The target is GC208_03205, a UPF0262 protein from Alphaproteobacteria, and the sequence used may represent one domain of it. Its binding site is mostly helical, with hydrophobic and aromatic side chains set among charged ones.

Target sequence: MSETHCIASIELAGFNAAGEGQADHERRVAVSDLLDSNYFAPEDAPEGPYDVRMAIEDGRLIIDVRNLDGESLKAHVFSMGPFRGVYKDYFMICDSYHEAVRDASLAQIEAIDMGRRGVHNEGSELLRERLKGKIDVDFETARRLFTLIGALHRRAVA

The starting design was a helical minibinder of 66 residues: MTKEEKIALRAIQIFDVLYADVEGRDEYKRMFIAQIERNRREAKNPDEFKEMAIEVVHYFYPKYAN

Binder helix 1 lay against the target's L106, I109, E110 and D113. Binder helix 3 ran from the target's R102 and D103, across V101, H98 and Y97, to H25, E26 and V29, while the binder's C-terminus reached target R116, R143 and R144. All structures and binding outcomes here were computed, and none has been tested by experiment. Each variant was built on and compared with the working design, the best one up to that point.

## Variant 1: I14A and I54G

With I14A in helix 1 and I54G in helix 3, the variant scored far below the starting design. Binder I14 had rested on target I109, and binder I54 on target V101 and R102. No reliable bound arrangement emerged, so new contacts could not be assigned. Lost hydrophobic packing is a likely cause, and glycine may also have weakened the helix.

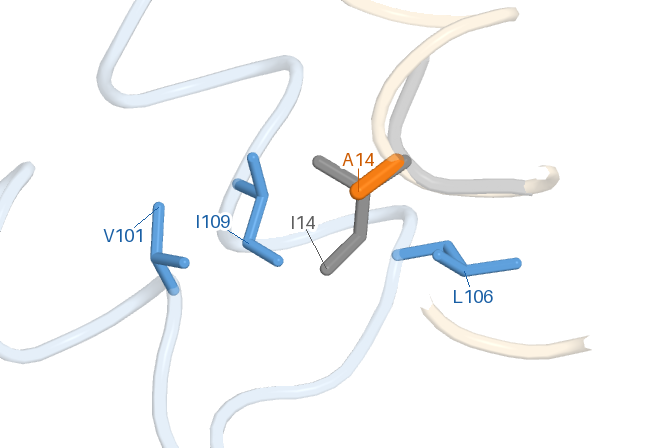
I14A near target V101, L106 and I109, with the variant overlaid on the earlier pose, the old side chain in gray, the new in orange and target residues in blue. The close-ups each come from a single predicted structure, whose polar contacts are dashed; the text goes by what most predictions agree on, which may be fewer bonds.

## Variant 2: N39D and P62Y

N39D and P62Y together scored above the starting design. Position 39, in helix 2, made no lasting target contact with either residue. In helix 3, P62 had touched target H25, E26 and V29; tyrosine kept the first two and added a hydrogen bond to target H98. Binder E55 also gained a hydrogen bond to target H25, while a few neighboring contacts shifted or disappeared. Tyrosine's ring and hydroxyl plausibly suit this partly polar surface, though neither change was tested alone. Both entered the working design.

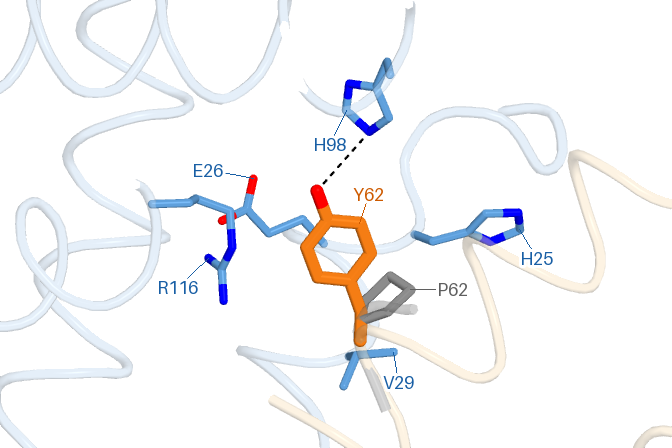
P62Y with target H25, E26, V29, H98 and R116.

## Variant 3: K6Q

K6Q scored about level with the working design. Neither lysine nor glutamine at this helix 1 position engaged the target steadily, so the charge appeared dispensable. The change was not kept.

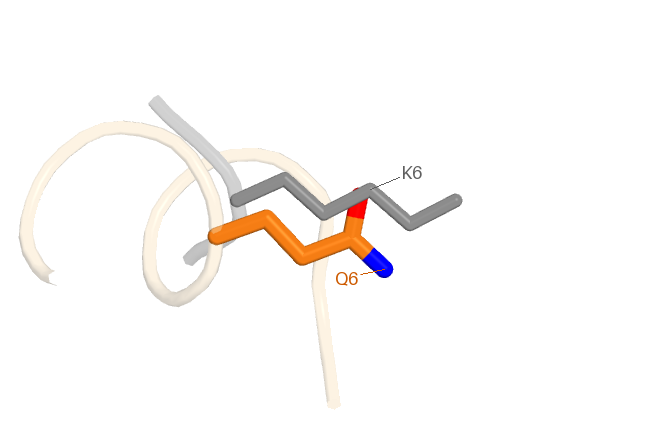
K6Q, with no target residue close enough to draw.

## Variant 4: D47A

The D47A variant scored roughly the same as the working design. This helix 3 position had no persistent target contact before or after, which probably explains why losing the carboxylate mattered little. D47 stayed.

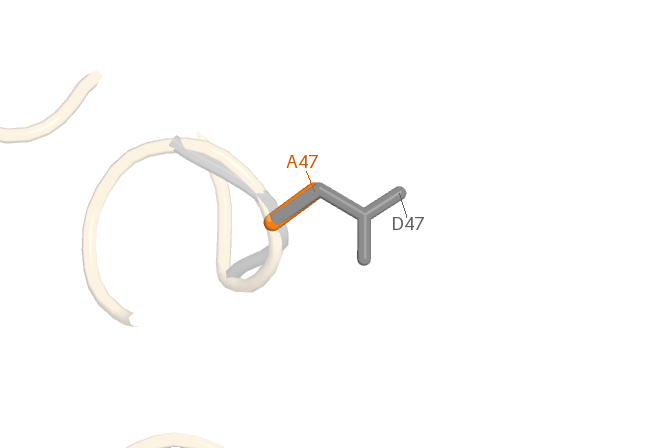
D47A, with no target residue near enough to show.

## Variant 5: L18G and N66F

Combining L18G with N66F left the design scoring about where it had. In helix 1, glycine gave up the leucine's packing on target Y97 and D113 and made a backbone hydrogen bond to target R117. At the C-terminus, where asparagine had only grazed the target, phenylalanine lay against target Y90, R116, R117 and H120. A gain at one position may have offset a loss at the other, or both may have mattered little. Neither was carried forward.

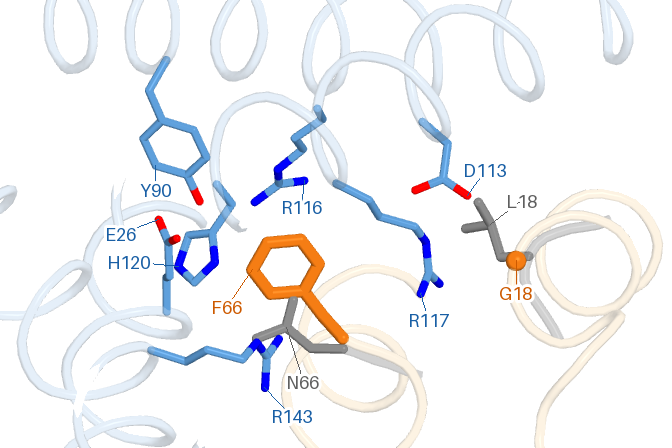
N66F and L18G with target E26, Y90, D113, R116, R117, H120 and R143.

## Variant 6: E55R and Y62R

Two changes in helix 3, E55R and Y62R, scored far below the working design. R55 lost the glutamate's hydrogen bond to target H25. R62 retained the tyrosine's contacts with target H25, E26 and H98, so keeping those partners was not enough. The lost bond may have contributed, as may the added positive charge near target arginines. Both changes were dropped.

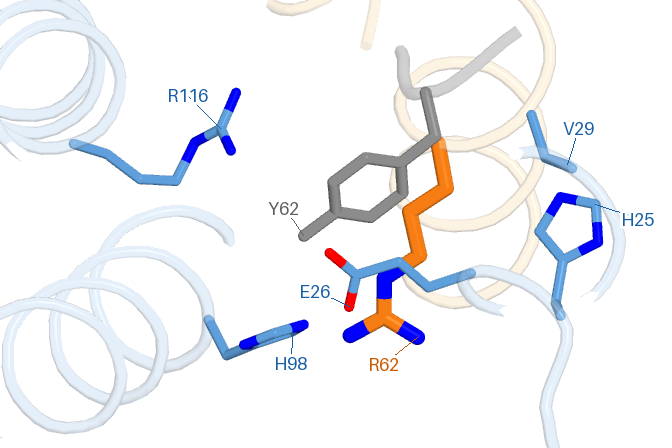
Y62R with target H25, E26, V29, H98 and R116.

## Variant 7: I54A

On its own, I54A scored far below the working design. Isoleucine had packed from helix 3 against target V101 and R102, whereas alanine held no steady contact. A methyl group was probably too short to cover the valine and the nonpolar stretch of the arginine. This loss could also account for much of the result in variant 1. I54 was retained.

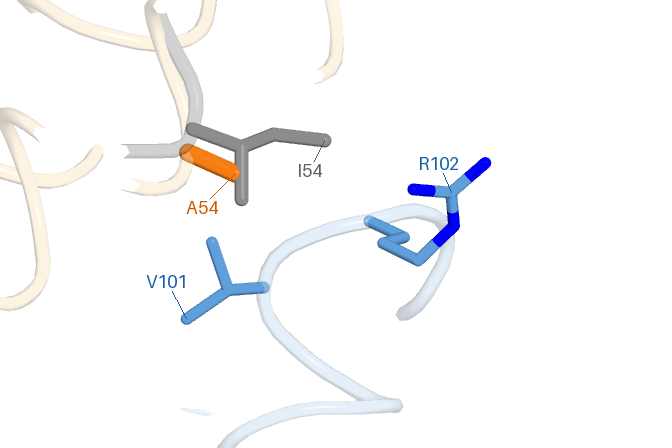
I54A with target V101 and R102.

## Variant 8: I14L

The variant carrying I14L scored far below the working design. Binder I14 touched target V101 and I109; leucine kept I109 but traded V101 for L106. In helix 3, binder V57 also lost target V101, and binder Y59 lost target H25. Since the two side chains are isomers, shape is the likely explanation: branching one carbon farther out seems to have altered how both helices sat. Isoleucine stayed.

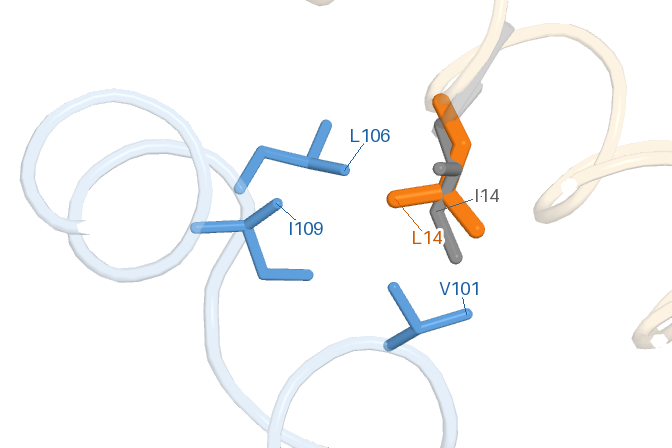
I14L with target V101, L106 and I109.

## Variant 9: K63R and A65V

K63R and A65V, at the end of helix 3, scored below the working design. Arginine lay against target V29 just as lysine had, and the backbone hydrogen bond from position 65 moved from target R117 to R143. These contacts do not clearly explain the decline, although valine is less suited to a helix than alanine. Neither change was kept.

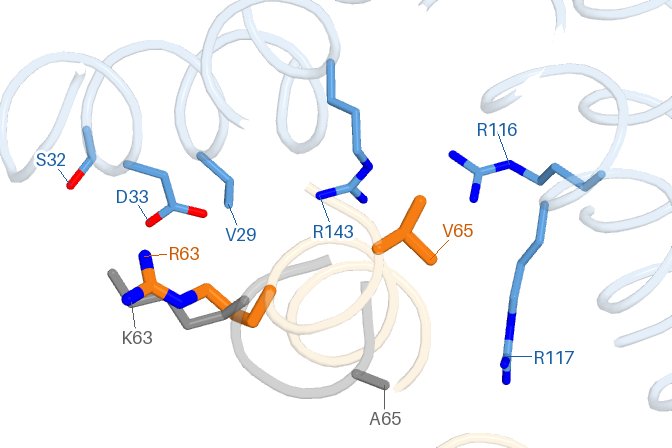
K63R and A65V with target V29, S32, D33, R116, R117 and R143.

## Variant 10: R10Y

R10Y, in helix 1, scored far below the working design. Arginine had hydrogen-bonded to the target backbone at A100, V101 and A104 and rested against target D103. Tyrosine was modeled with the same backbone partners but packed on V101 instead, and binder V57 and Y59 lost their contacts with target V101 and H25. A neutral hydroxyl probably substitutes poorly for a charged group that can donate several hydrogen bonds at a helix end. R10 remained.

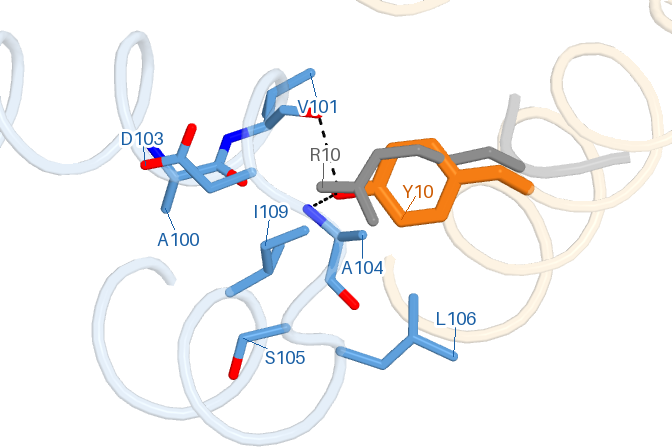
R10Y with target A100, V101, D103, A104, S105, L106 and I109.

## Variant 11: I14L and E51W

Pairing I14L with E51W gave a variant that scored far below the working design. L14 again shifted from target V101 to L106, with the same losses at binder V57 and Y59. In helix 3, tryptophan gave up the glutamate's salt bridge to target R102 and found no stable partner. I14L had caused a large drop alone, so the cost of E51W remained unclear. Both were discarded.

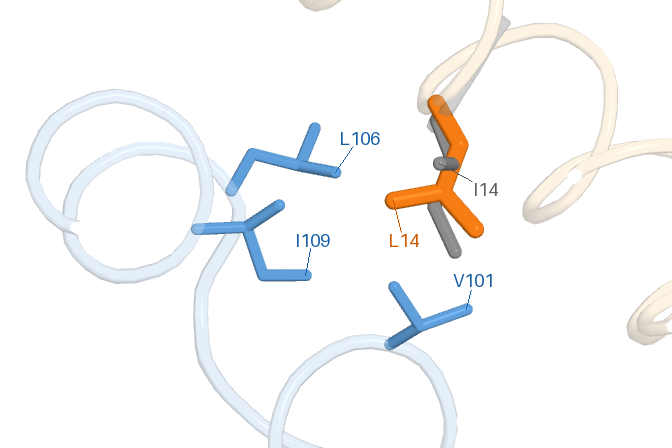
I14L beside target V101, L106 and I109.

## Variant 12: I14V and I54M

I14V with I54M scored below the working design, though less severely than earlier changes at these positions. V14 held on to target V101 but no longer reached I109, while M54 preserved the packing on target V101 and R102. Keeping V101 covered from both sides may have limited the decline. Both isoleucines stayed.

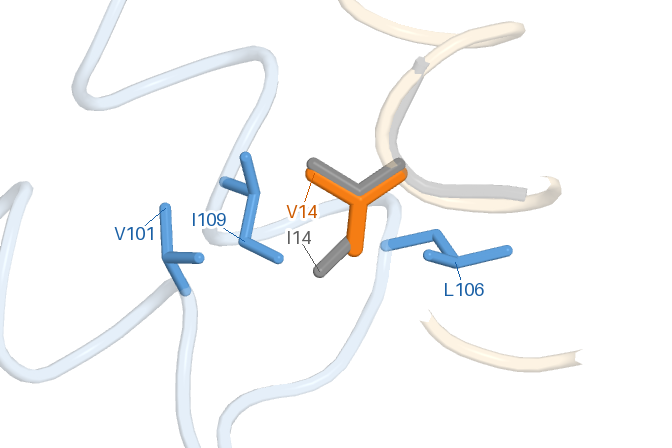
I14V with target V101, L106 and I109.

## Variant 13: E51Y and Y62R

With E51Y and Y62R, the design scored far below the working design. Y51 lost the salt bridge to target R102. R62 formed one with target E26 but gave up the tyrosine's contacts with target H25 and H98, and binder E55 lost its bond to H25. The new charge pair evidently did not compensate, though the two changes could not be separated. Neither was adopted.

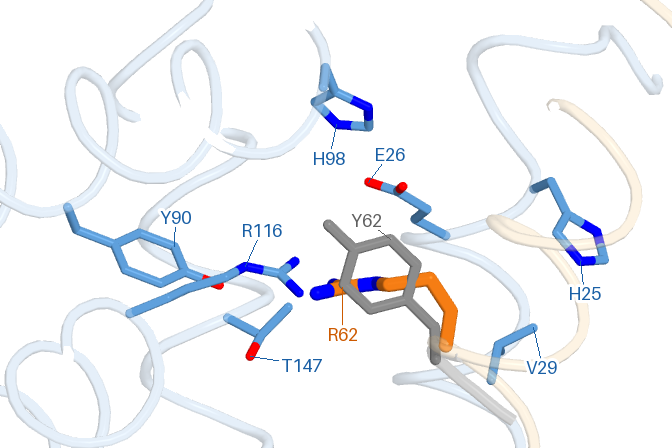
Y62R with target H25, E26, V29, Y90, H98, R116 and T147.

## Variant 14: Y19H

Y19H scored above the working design. Neither residue at this helix 1 position touched the target consistently, but neighboring binder L18 gained packing on target I109, and binder H58 gained both packing and a hydrogen bond with target Y97. The benefit was therefore probably indirect, perhaps because the smaller ring let the helices settle differently. This variant became the working design.

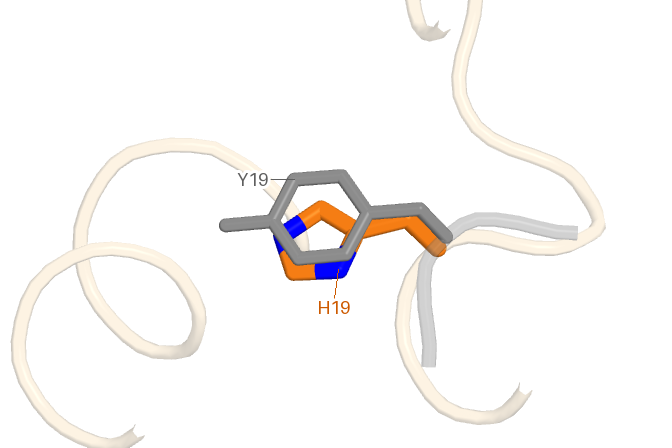
Y19H, with no target residue close enough to draw.

## Variant 15: K50F

K50F scored on a par with the working design. Phenylalanine replaced the helix 3 lysine's salt bridge to target D103 with packing on target R102. Binder I54 lost its contact with R102, while binder R10 gained a hydrogen bond to that residue's backbone. The exchange appeared roughly even, and K50 was kept.

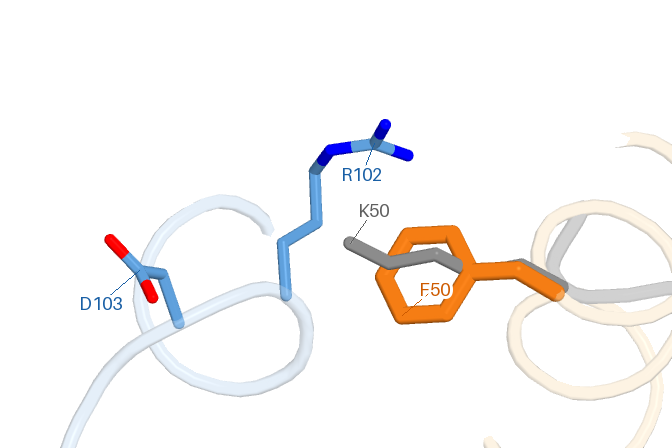
K50F with target R102 and D103.

## Variant 16: Y62K and N66Q

The combination of Y62K and N66Q scored far below the working design. Y62 had by now spanned target H25, E26 and V29 and hydrogen-bonded to H98; lysine kept only H25. Binder E55 again lost its bond to H25, while terminal Q66 gained one to target R116. Losing the broad aromatic contact is a plausible cause, although position 62 was never changed alone. The working design stood.

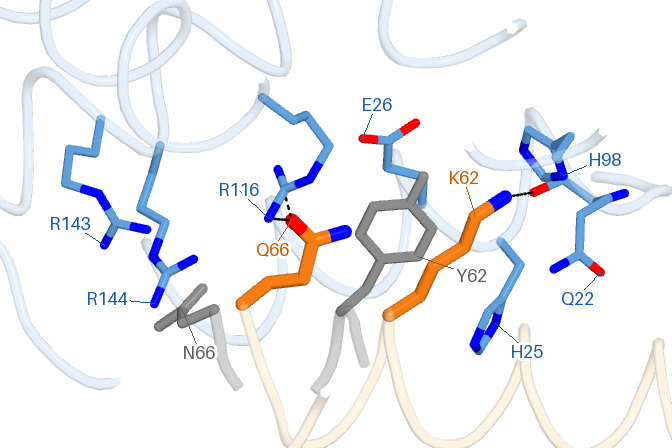
Y62K and N66Q with target Q22, H25, E26, H98, R116, R143 and R144.

## Variant 17: R10L and N66E

R10L together with N66E scored far below the working design. Leucine's side chain cannot donate hydrogen bonds, and it lost all of the arginine's contacts, while binder I14 and I54 both came away from target V101. E66 gained a salt bridge to target R143. Given the result for R10Y, losing the arginine was the likelier cause. Neither change was kept.

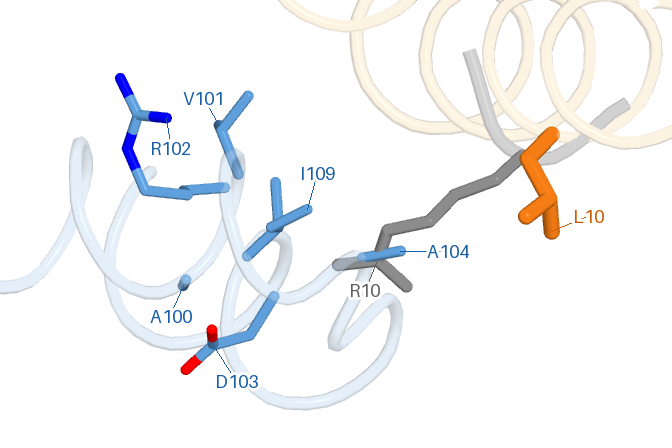
R10L with target A100, V101, R102, D103, A104 and I109.

## What the predictions favor

The best design overall was variant 14, carrying Y19H, N39D and P62Y. It scored far above the starting design, and its interface was predicted with confidence.

Final sequence: MTKEEKIALRAIQIFDVLHADVEGRDEYKRMFIAQIERDRREAKNPDEFKEMAIEVVHYFYYKYAN

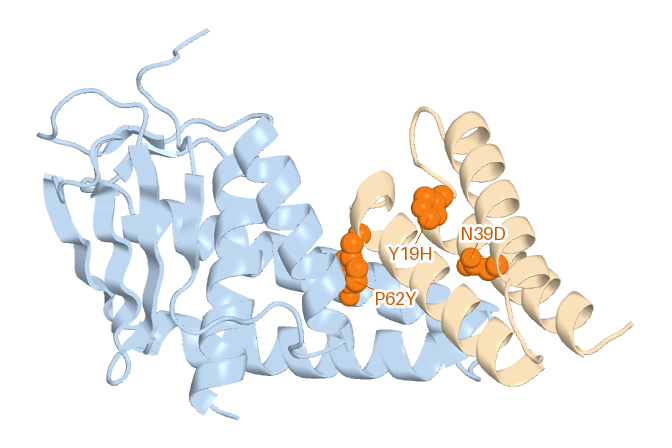
The whole final complex, with the target in pale blue, the binder in pale orange and the side chains that differ from the start as orange spheres.

The predictions favored close hydrophobic packing around target V101, with isoleucine at binder positions 14 and 54, and arginine at binder position 10 to bond with the adjacent target backbone. Single changes at each of these positions caused a large drop in predicted binding, even the conservative I14L.

Along helix 3, binder H58 and Y61 met target Y97 throughout the best design's central patch, but neither was varied. Tyrosine was favored at binder position 62, facing target H25, E26, V29 and H98, as were glutamates at binder positions 51 and 55, facing target R102 and H25, although that evidence came from paired changes. Histidine at binder position 19 seemed to help indirectly, while positions 6, 47 and 50 each tolerated the one substitution tried.

The models argued against shrinking or reshaping the two isoleucines, replacing R10, or putting arginine or lysine at position 62. New contacts at the binder's C-terminus never came with a net predicted gain, so the packing and backbone hydrogen bonds around target V101 deserve priority.